Designing an antibody Fv against the toxin RelE

A glycine lies in the middle of an acidic helix on the addiction module toxin RelE, leaving a gap among larger side chains. The site around it takes in a neighbouring lysine-bearing helix, a short strand and the N-terminal loop. Nothing here has been measured: the structures are predictions, and every binding outcome is inferred from them.

Target sequence: MSEASGYKPIVWVASTKRDLKEMPEDIQDEVGYALEQVQRGETPDSAEPLHGKLSGVFEIKADDEDGATYRTIYTTKIGDVIYALDAFKKKSKTGLSTPKTDLDRVEQRLKWAREHHAKQK

Starting Fv: VH: QVQLQESGPGLVKPSETLSLTCTVSGGSISRRNAYWGWIRQPPGKGLEWIGSIRHSGKTSYNPSLKSRVTISVDTSKNQFSLKMNSMTAADTAVYYCARLHFGLYSVFKDEDEDDNDYWGQGTLVTVSS VL: QSALTQPPSVSGAPGQRVAISCTGSSANIDYGGPFHWYQQLPRTAPKLLIYGSIFRPSGVPDRFSGSQSGTSASLVITGLQPEDEADYFCQSGSHRSKVWVFGTGTKVTVL

Computed backbone of the complex, before any changes:
């Protein structure tokens, strides 16, 4: 069918899809809206680039009613798909940046995504 | 299979309150990412969304109706309800309850999840003096 | 609600292609999000035909397809059949305010 022509599929890394589905419904709505824009080749307003070792990786930020911040991490720079690398709740008191332990996990999953793509021929 | 059925009076006097209940069977109203909605259609006319509720109790309403509409959910009875105050002849319509599509975004759909919506058969409510 | 405009009617002979447009206004409604399409046969409840602008639910024939460009969406029916004679409604809304709106509706007539 031609319904999804030019529409990038999502490869969910590790538990990312399950982790997202366990988040509050408002967060799922915000992330789902944003990821659909990414599938059409757009960059959502809620997405910001990461830097350094994670160059080419983006994070979608969504806040719940209580001020808790949720991150969804993706890249479009590996093949013709979206790798959804991670989703997690950020500790609210740090506010401005993603914790190092979460960044280390994302980096490991990005490495996995590159290896996964290399094996696809 | 999920089925929805509207129940309530078919005749309402002007200025009185409409009260409708939707009973859900074959599935749970507590399903994540589901929107439980009320939609109406005056005879021979188009569809008008009245409002929606999630299993958490969060509601959204059509701004033109919001001042007189209340939607509620009772998860223990697997039901959700509509109350609409100050009914007039202009409110005569077929009223539908529906489980509207699993959120707005298919990205979270699993292989075992249903990607359809479900509607009740509709109930005609006539407002007449 | 008239925020989503559709042609009042379209027609085609069996086997032909028809297209139905759905155009949003520039009001406060966010039209960058997905459009849904509903088919309503006479005296029946609406049935979801397309969701997320381009996806078909299970059981919907592949002769139905959807697309989106900016604040406009289109439903295309190829290989038009007599049972496709119905009213068709688009639906979208505001992501920001979680308000839903239906289109004005299009009657499809099979000649």
């Amino acid at each position: 069918m031609s319904e999804a022509s030019g529409y990038k599929p999502i490869v969910w890394v590790a538990s990312t899809k399950r982790d997202l589905k366990e988040m509050p419904e408002d967060i799922q709505d915000e992330v789902g809206y944003a990821l659909e824009q990414v599938q059409r080749g757009e960059t959502p307003d809620s997405a910001e680039p990461l830097h350094g070792k994670l160059s080419g990786v983006f994070e979608i930020k969504a806040d719940d009613e209580d001020g808790a911040t949720y991150r969804t991490i993706y890249t479009t720079k590996i093949g013709d798909v979206i790798y959804a690398l991670d989703a997690f709740k950020k500790k609210s008191k740090t506010g401005l940046s993603t914790p190092k332990t979460d960044l280390d996990r994302v980096e490991q999953r990005l490495k996995w995504a590159r290896e996964h793509h290399a094996k696809q021929k | 299979q999920v089925q929805l059925q509207e129940s309530g009076p078919g005749l309402v006097k002007p200025s009185e309150t409409l009260s409708l209940t939707c009973t859900v069977s074959g599935g749970s109203i507590s399903r994540r990412n589901a929107y439980w909605g009320w939609i109406r259609q005056p005879p021979g006319k188009g569809l008008e969304w009245i409002g929606s509720i999630r299993h958490s109790g969060k509601t959204s309403y059509n701004p033109s109706l919001k001042s007189r509409v209340t939607i509620s959910v009772d998860t223990s009875k697997n039901q959700f309800s509509l109350k609409m105050n100050s009914m007039t002849a202009a409110d005569t319509a077929v009223y539908y309850c529906a489980r509207l599509h699993f959120g707005l975004y298919s990205v979270f759909k699993d292989e075992d999840e249903d990607d359809n919506d479900y509607w009740g058969q509709g109930t005609l409510v006539t407002v007449s003096s | 609600q008239s925020a989503l405009t559709q042609p009042p009617s379209v027609s085609g002979a069996p086997g032909q292609r028809v297209a139905i447009s759905c155009t949003g206004s520039s009001a406060n409604i966010d039209y960058g999000g997905p459009f849904h399409w509903y088919q309503q046969l006479p005296r029946t409840a609406p049935k979801l035909l397309i969701y997320g602008s381009i996806f078909r639910p299970s059981g919907v024939p592949d002769r139905f397809s959807g697309s989106q460009s900016g604040t406009s969406a289109s439903l295309v029916i190829t290989g038009l059949q007599p049972e496709d004679e119905a009213d068709y409604f688009c639906q979208s809304g505001s992501h920001r305010s979680k308000v839903w709106v239906f289109g004005t509706g299009t009657k499809v007539t099979v000649l």

Binder residues are marked HC (heavy chain) or LC (light chain), and unmarked residues belong to the target. Numbering runs sequentially along each chain, not by an antibody scheme. In the starting model, CDR-H3 lies across the glycine, G32, and reaches W12 and K17. CDR-H1 and CDR-H2 face E25, D26 and D29, while the light chain meets Y7, E30 and Y33. Each variant is built on the best design so far and compared with it.

The first variant is HC G103→F + HC L104→F, at CDR-H3 positions with no steady target contact. It is expected to surpass the starting design in binding, and both substitutions are kept. HC F104 now lies against G32, Y33 and E36, while HC F103 makes no lasting contact and LC F55 leaves Y7. A broad ring plausibly suits the space over the glycine, though the two substitutions are not tested separately.

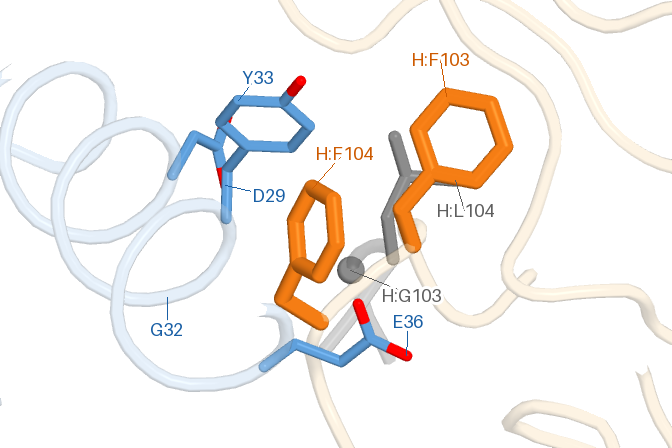
HC G103→F + HC L104→F near target D29, G32, Y33 and E36, with old side chains in gray, new ones in orange and target residues in blue. Dashes in these pictures mark polar contacts in a single prediction; only those that persist from model to model count as bonds in the text.

HC L100→T + HC F102→G reduces two CDR-H3 side chains, of which only HC F102 grazes the target, at D29. Under this variant, interaction is predicted to be disfavoured. Neither new residue holds a contact, and LC K98 trades its salt bridge with D29 for one with E30. The contacts offer no clear explanation.

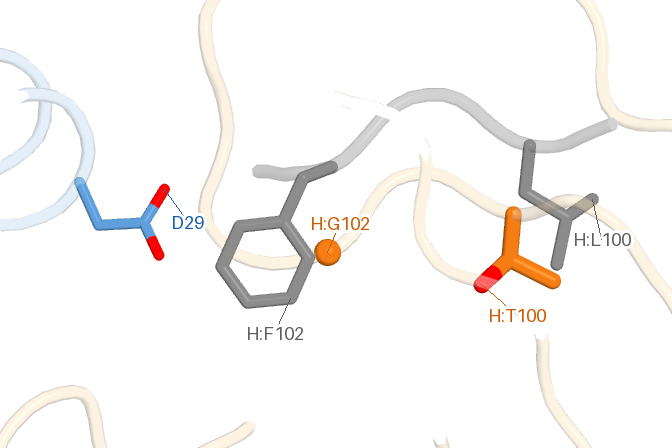
HC L100→T + HC F102→G, shown with target D29.

HC V107→L + LC R96→I alters a CDR-H3 valine resting on L35 and E36 and a CDR-L3 arginine paired with E30. Placed in the best design so far, it shifts predicted binding unfavourably. The longer leucine sits against G32 instead, and the isoleucine has no steady partner. Either the lost charge pair or the altered packing could be responsible.

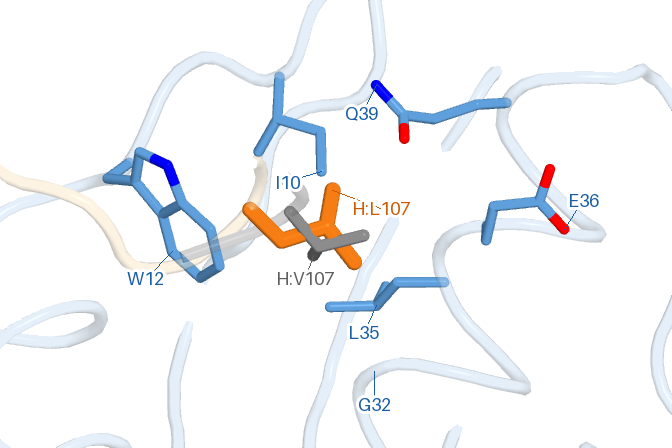
HC V107→L among target I10, W12, G32, L35, E36 and Q39.

In HC N33→R + HC K109→W, the CDR-H1 asparagine starts out hydrogen-bonded to Q28 and, through backbone, to E25. The CDR-H3 lysine has a backbone hydrogen bond to K17. The variant is expected to fall short of the best design so far in binding. The arginine keeps the Q28 bond but comes close to K21, and the tryptophan only brushes K17. Repulsion between like charges and the missing backbone bonds may both contribute.

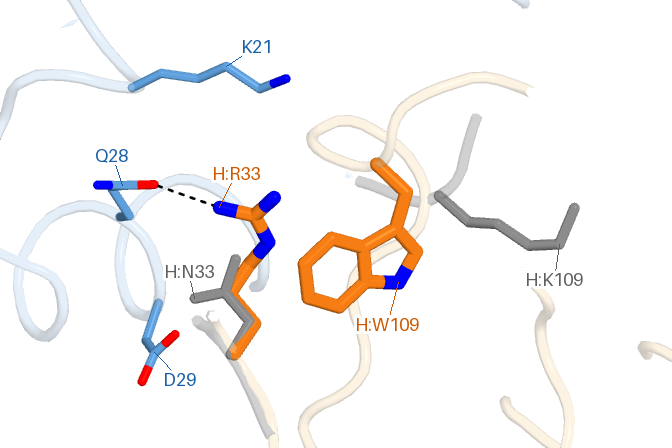
HC N33→R + HC K109→W near target K21, Q28 and D29, with the old binder laid onto the new pose.

LC Y31→R + LC R96→F replaces a CDR-L1 tyrosine that has no steady contact, along with the arginine that pairs with E30. The modelled interaction is disfavoured. LC R31 hardly reaches Q37, and LC F96 settles against Y33. The new aromatic contact does not appear to make up for the salt bridge.

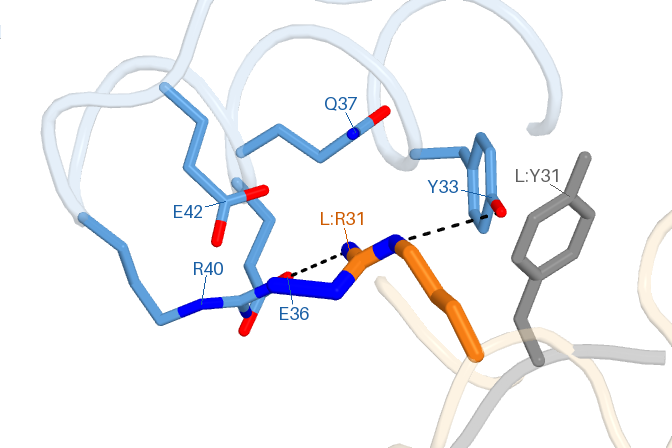
LC Y31→R near target Y33, E36, Q37, R40 and E42.

HC F104→H + LC I54→E puts polar groups in place of the ring over G32, Y33 and E36 and a CDR-L2 isoleucine against Y7. Predicted binding shifts for the worse. The histidine covers D29, G32 and Y33 and hydrogen-bonds to D29, but leaves E36. The glutamate stays against Y7 and bonds to S5 and the G6 backbone. These polar groups must shed water to bind, which may cost more than their bonds return.

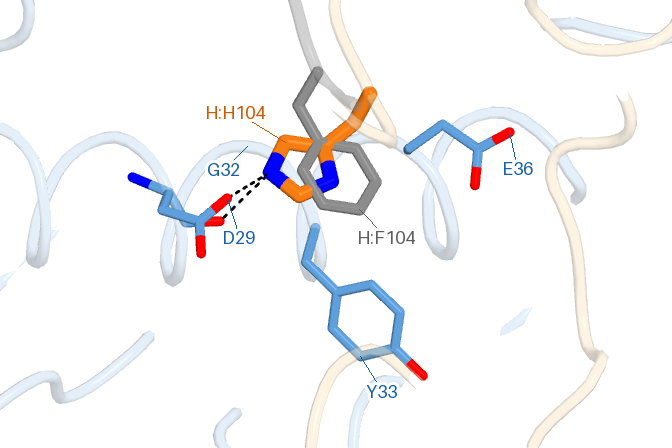
HC F104→H beside target D29, G32, Y33 and E36.

HC D110→T + LC R96→H changes the CDR-H3 aspartate that bridges K17 and K21, and the arginine at E30. This variant is expected to bind less well than the best design so far. The threonine only skims K21, and the histidine holds no contact. Short, largely uncharged side chains probably cannot replace the salt bridges at either site.

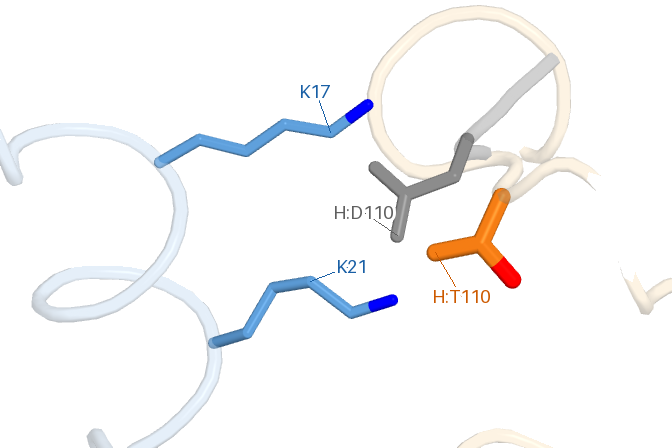
HC D110→T with target K17 and K21.

HC V107→A + HC F108→P changes the valine on L35 and E36 and a phenylalanine nested among W12, L20, Q28 and G32. Interaction is predicted to be strongly disfavoured. The pose shifts, with the proline moving to K17, L20 and K21 and the alanine just reaching W12 and G32. HC K109 and HC D110 both lose their bonds to K17. This suggests that the two original hydrophobic side chains together anchor the loop, and proline may also distort its backbone.

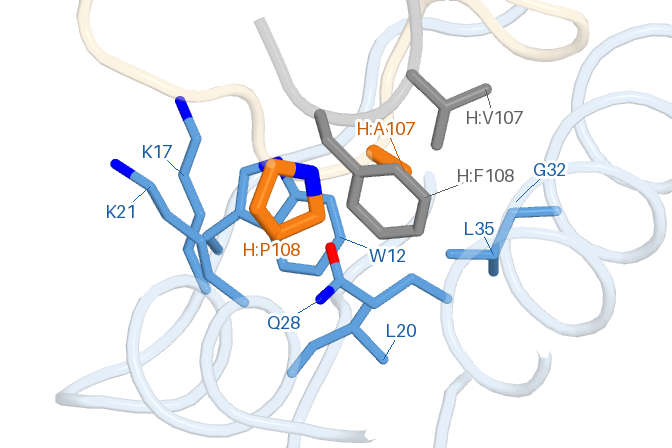
HC V107→A + HC F108→P among target W12, K17, L20, K21, Q28, G32 and L35.

HC N33→R + LC I54→D revisits the asparagine bonded to E25 and Q28 and the isoleucine against Y7. It moves predicted binding in an unfavourable direction. The arginine now makes only glancing contact with E25 and Q28. The aspartate gains a salt bridge with R40 but leaves Y7, and HC D110 loses K17. An exposed new charge pair may be worth less than the contacts given up.

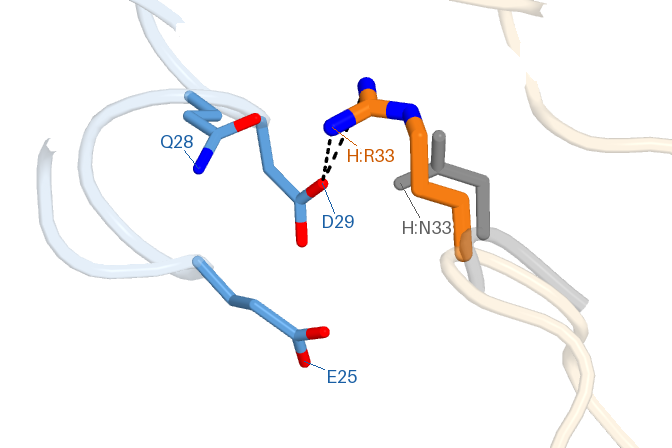
HC N33→R near target E25, Q28 and D29, with the old binder laid onto the new pose.

HC F104→I + LC H95→L swaps two rings for aliphatic side chains, one over G32, Y33 and E36, the other in CDR-L3 against Y33. The variant is expected to trail the best design so far in binding. The isoleucine lies on Q28, D29 and G32, and the leucine on D29, E30 and Y33. Contact remains extensive, so shape may matter: a branched side chain could fit this helix face less well than a flat ring.

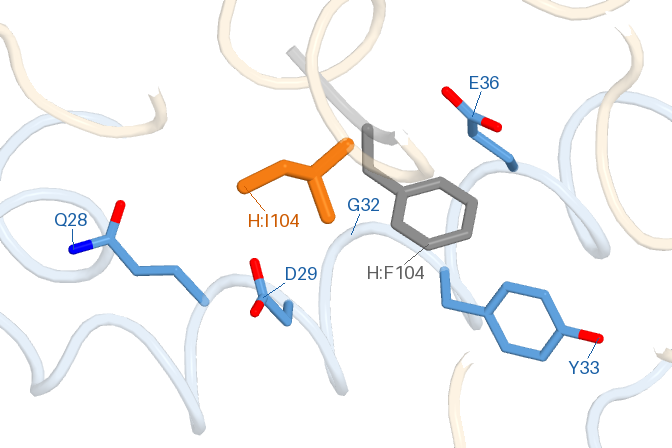
HC F104→I beside target Q28, D29, G32, Y33 and E36.

HC R54→Q + LC R96→Y replaces the CDR-H2 arginine that pairs with E25, D26 and D29, and the one that pairs with E30. Interaction is predicted to be disfavoured. The glutamine retains a hydrogen bond to E25, and the tyrosine just brushes Y33. The acidic helix seems to prefer positive partners to neutral polar ones.

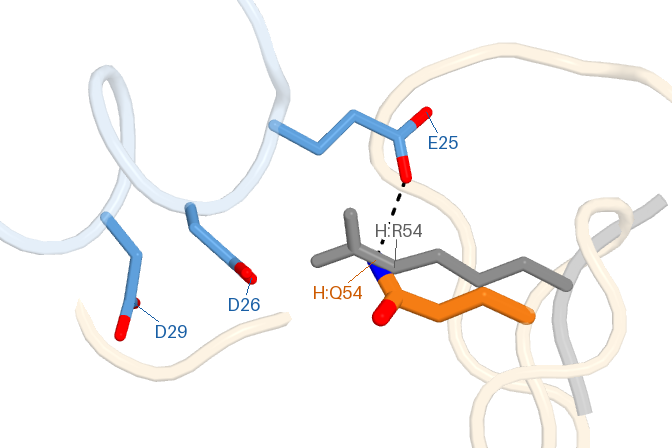
HC R54→Q facing target E25, D26 and D29.

HC R54→F + HC D110→Y puts aromatic rings in place of the arginine at E25, D26 and D29 and the aspartate at K17 and K21. Predicted binding shifts sharply for the worse. The model cannot place this variant reliably, so its contacts cannot be read. Removing complementary charges from both helices at once is a plausible cause.

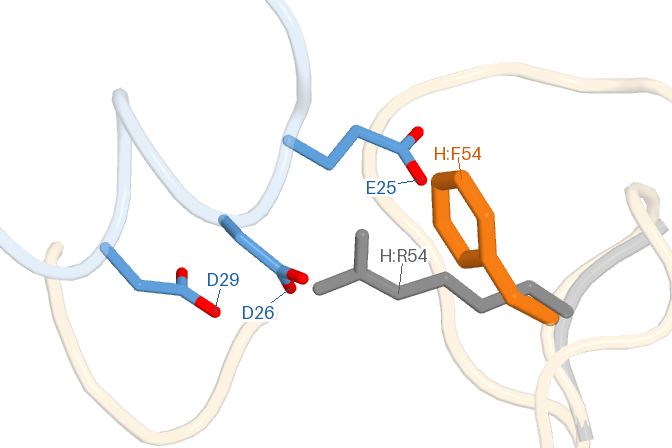
HC R54→F with target E25, D26 and D29, the variant laid onto the earlier design's pose.

LC S53→N + LC S94→Q lengthens a CDR-L2 serine that grazes Y7 and a CDR-L3 serine with no steady contact. The variant is expected to surpass the best design so far in binding, and both substitutions are carried forward. LC N53 hydrogen-bonds to Y7 and E36, while LC Q94 stays without a partner. Elsewhere, LC D30 meets Y33 and HC F104 meets D29. The amide's longer reach, linking the target's loop and helix, is the likeliest benefit, though it is not isolated.

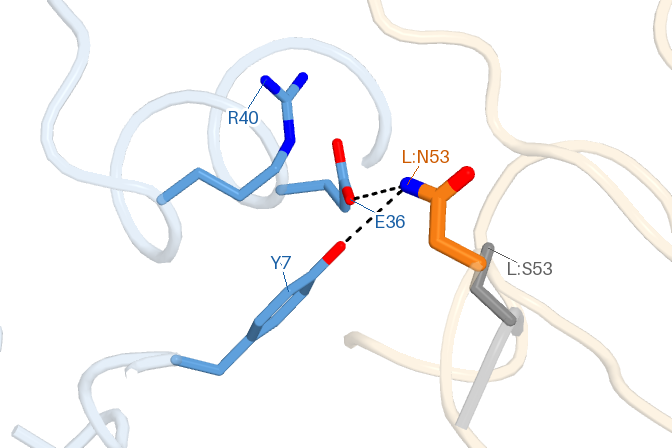
LC S53→N near target Y7, E36 and R40.

HC F104→S + HC K109→D changes the ring, now over D29 and G32, and the lysine with the backbone bond to K17. The modelled interaction is disfavoured. The serine touches only E36, and the aspartate finds no partner despite the lysines nearby. LC N53 also loses its bond to E36. Uncovering G32 and loosening the loop at K17 may each play a part.

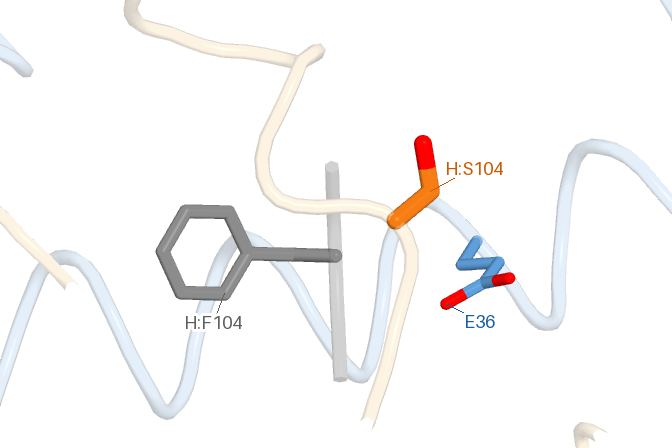
HC F104→S with target E36, the old binder laid onto the new pose.

HC K109→Y + HC D110→Y replaces the adjacent residues that hold K17 and K21. It shifts predicted binding unfavourably. HC Y109 only grazes Q28, and HC Y110 has no steady contact. HC E111 takes up a salt bridge with K17, apparently without compensating, which fits a preference for acid over aromatic bulk at HC position 110.

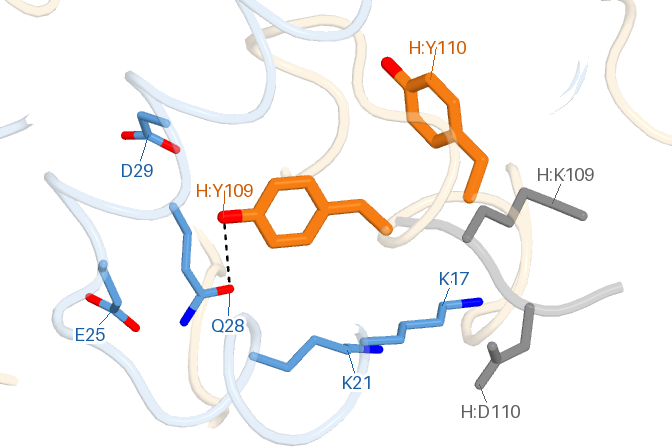
HC K109→Y + HC D110→Y near target K17, K21, E25, Q28 and D29.

HC R31→A + HC F102→G trims a CDR-H1 and a CDR-H3 residue, neither in steady contact with the target. The variant is expected to outdo the best design so far in binding, and both substitutions are kept. Neither new residue gains a contact. HC R32 moves its hydrogen bond from the M23 backbone to that of K21, while HC N33 loses its bond to E25 and HC V107 leaves W12. These contacts do not explain the gain. HC F102→G also appeared in a poorer variant with HC L100→T, so its own effect is unresolved.

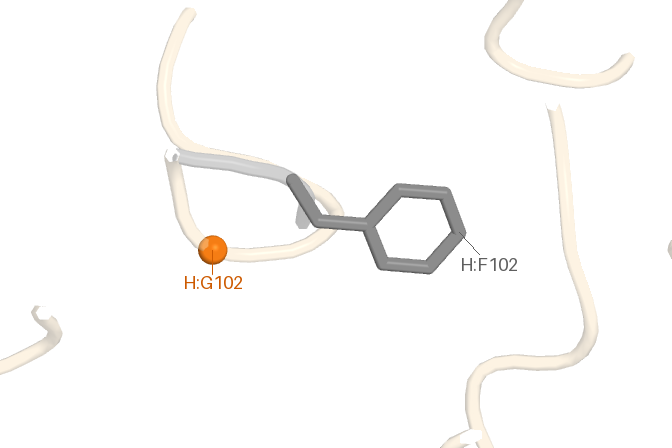
HC F102→G, with the old binder laid onto the new pose and no target residue close enough to be drawn.

This last variant is the best overall, with a confidently modelled interface and far better predicted binding than the start. It carries HC R31→A + HC F102→G + HC G103→F + HC L104→F + LC S53→N + LC S94→Q.

Final Fv: VH: QVQLQESGPGLVKPSETLSLTCTVSGGSISARNAYWGWIRQPPGKGLEWIGSIRHSGKTSYNPSLKSRVTISVDTSKNQFSLKMNSMTAADTAVYYCARLHGFFYSVFKDEDEDDNDYWGQGTLVTVSS VL: QSALTQPPSVSGAPGQRVAISCTGSSANIDYGGPFHWYQQLPRTAPKLLIYGNIFRPSGVPDRFSGSQSGTSASLVITGLQPEDEADYFCQSGQHRSKVWVFGTGTKVTVL

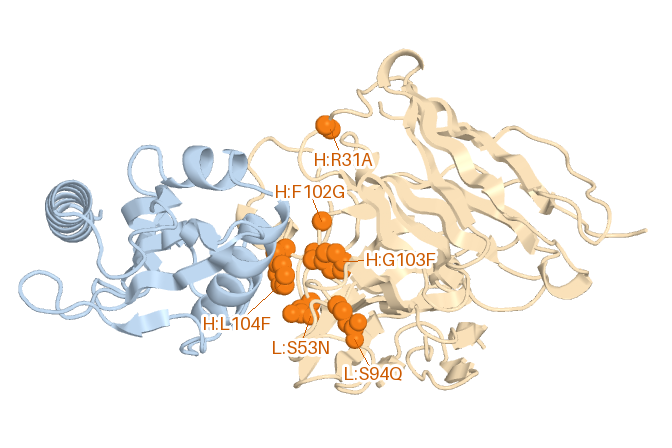
The whole final complex, with the target in pale blue, the binder in pale orange and side chains that differ from the start as orange spheres.

For this target, the predictions favour a hydrophobic CDR-H3 centre flanked by matched charges, although paired substitutions leave each position's share uncertain. HC F104 lays a flat, nonpolar ring over G32 and Y33, HC V107 fits compactly against L35 and E36, and HC F108 fills the patch at W12, L20 and V31. The acidic helix calls for positive side chains: HC R54 at E25, HC K58 at D26, LC R96 at E30 and LC K98 at D26 and D29. K17 and K21 call for an acid at HC D110, with HC K109 keeping its backbone bond alongside. At the edges, the models favour small amides, HC N33 at Q28 and LC N53 between Y7 and E36, and a nonpolar LC I54 against Y7.

The predictions argue most strongly against shrinking HC V107 and HC F108 together, or replacing both HC R54 and HC D110 with aromatics. They also disfavour the variants that remove the charge at LC R96, put arginine at HC N33 or an acid at LC I54, or exchange HC F104 for a polar or branched residue, even where new contacts form.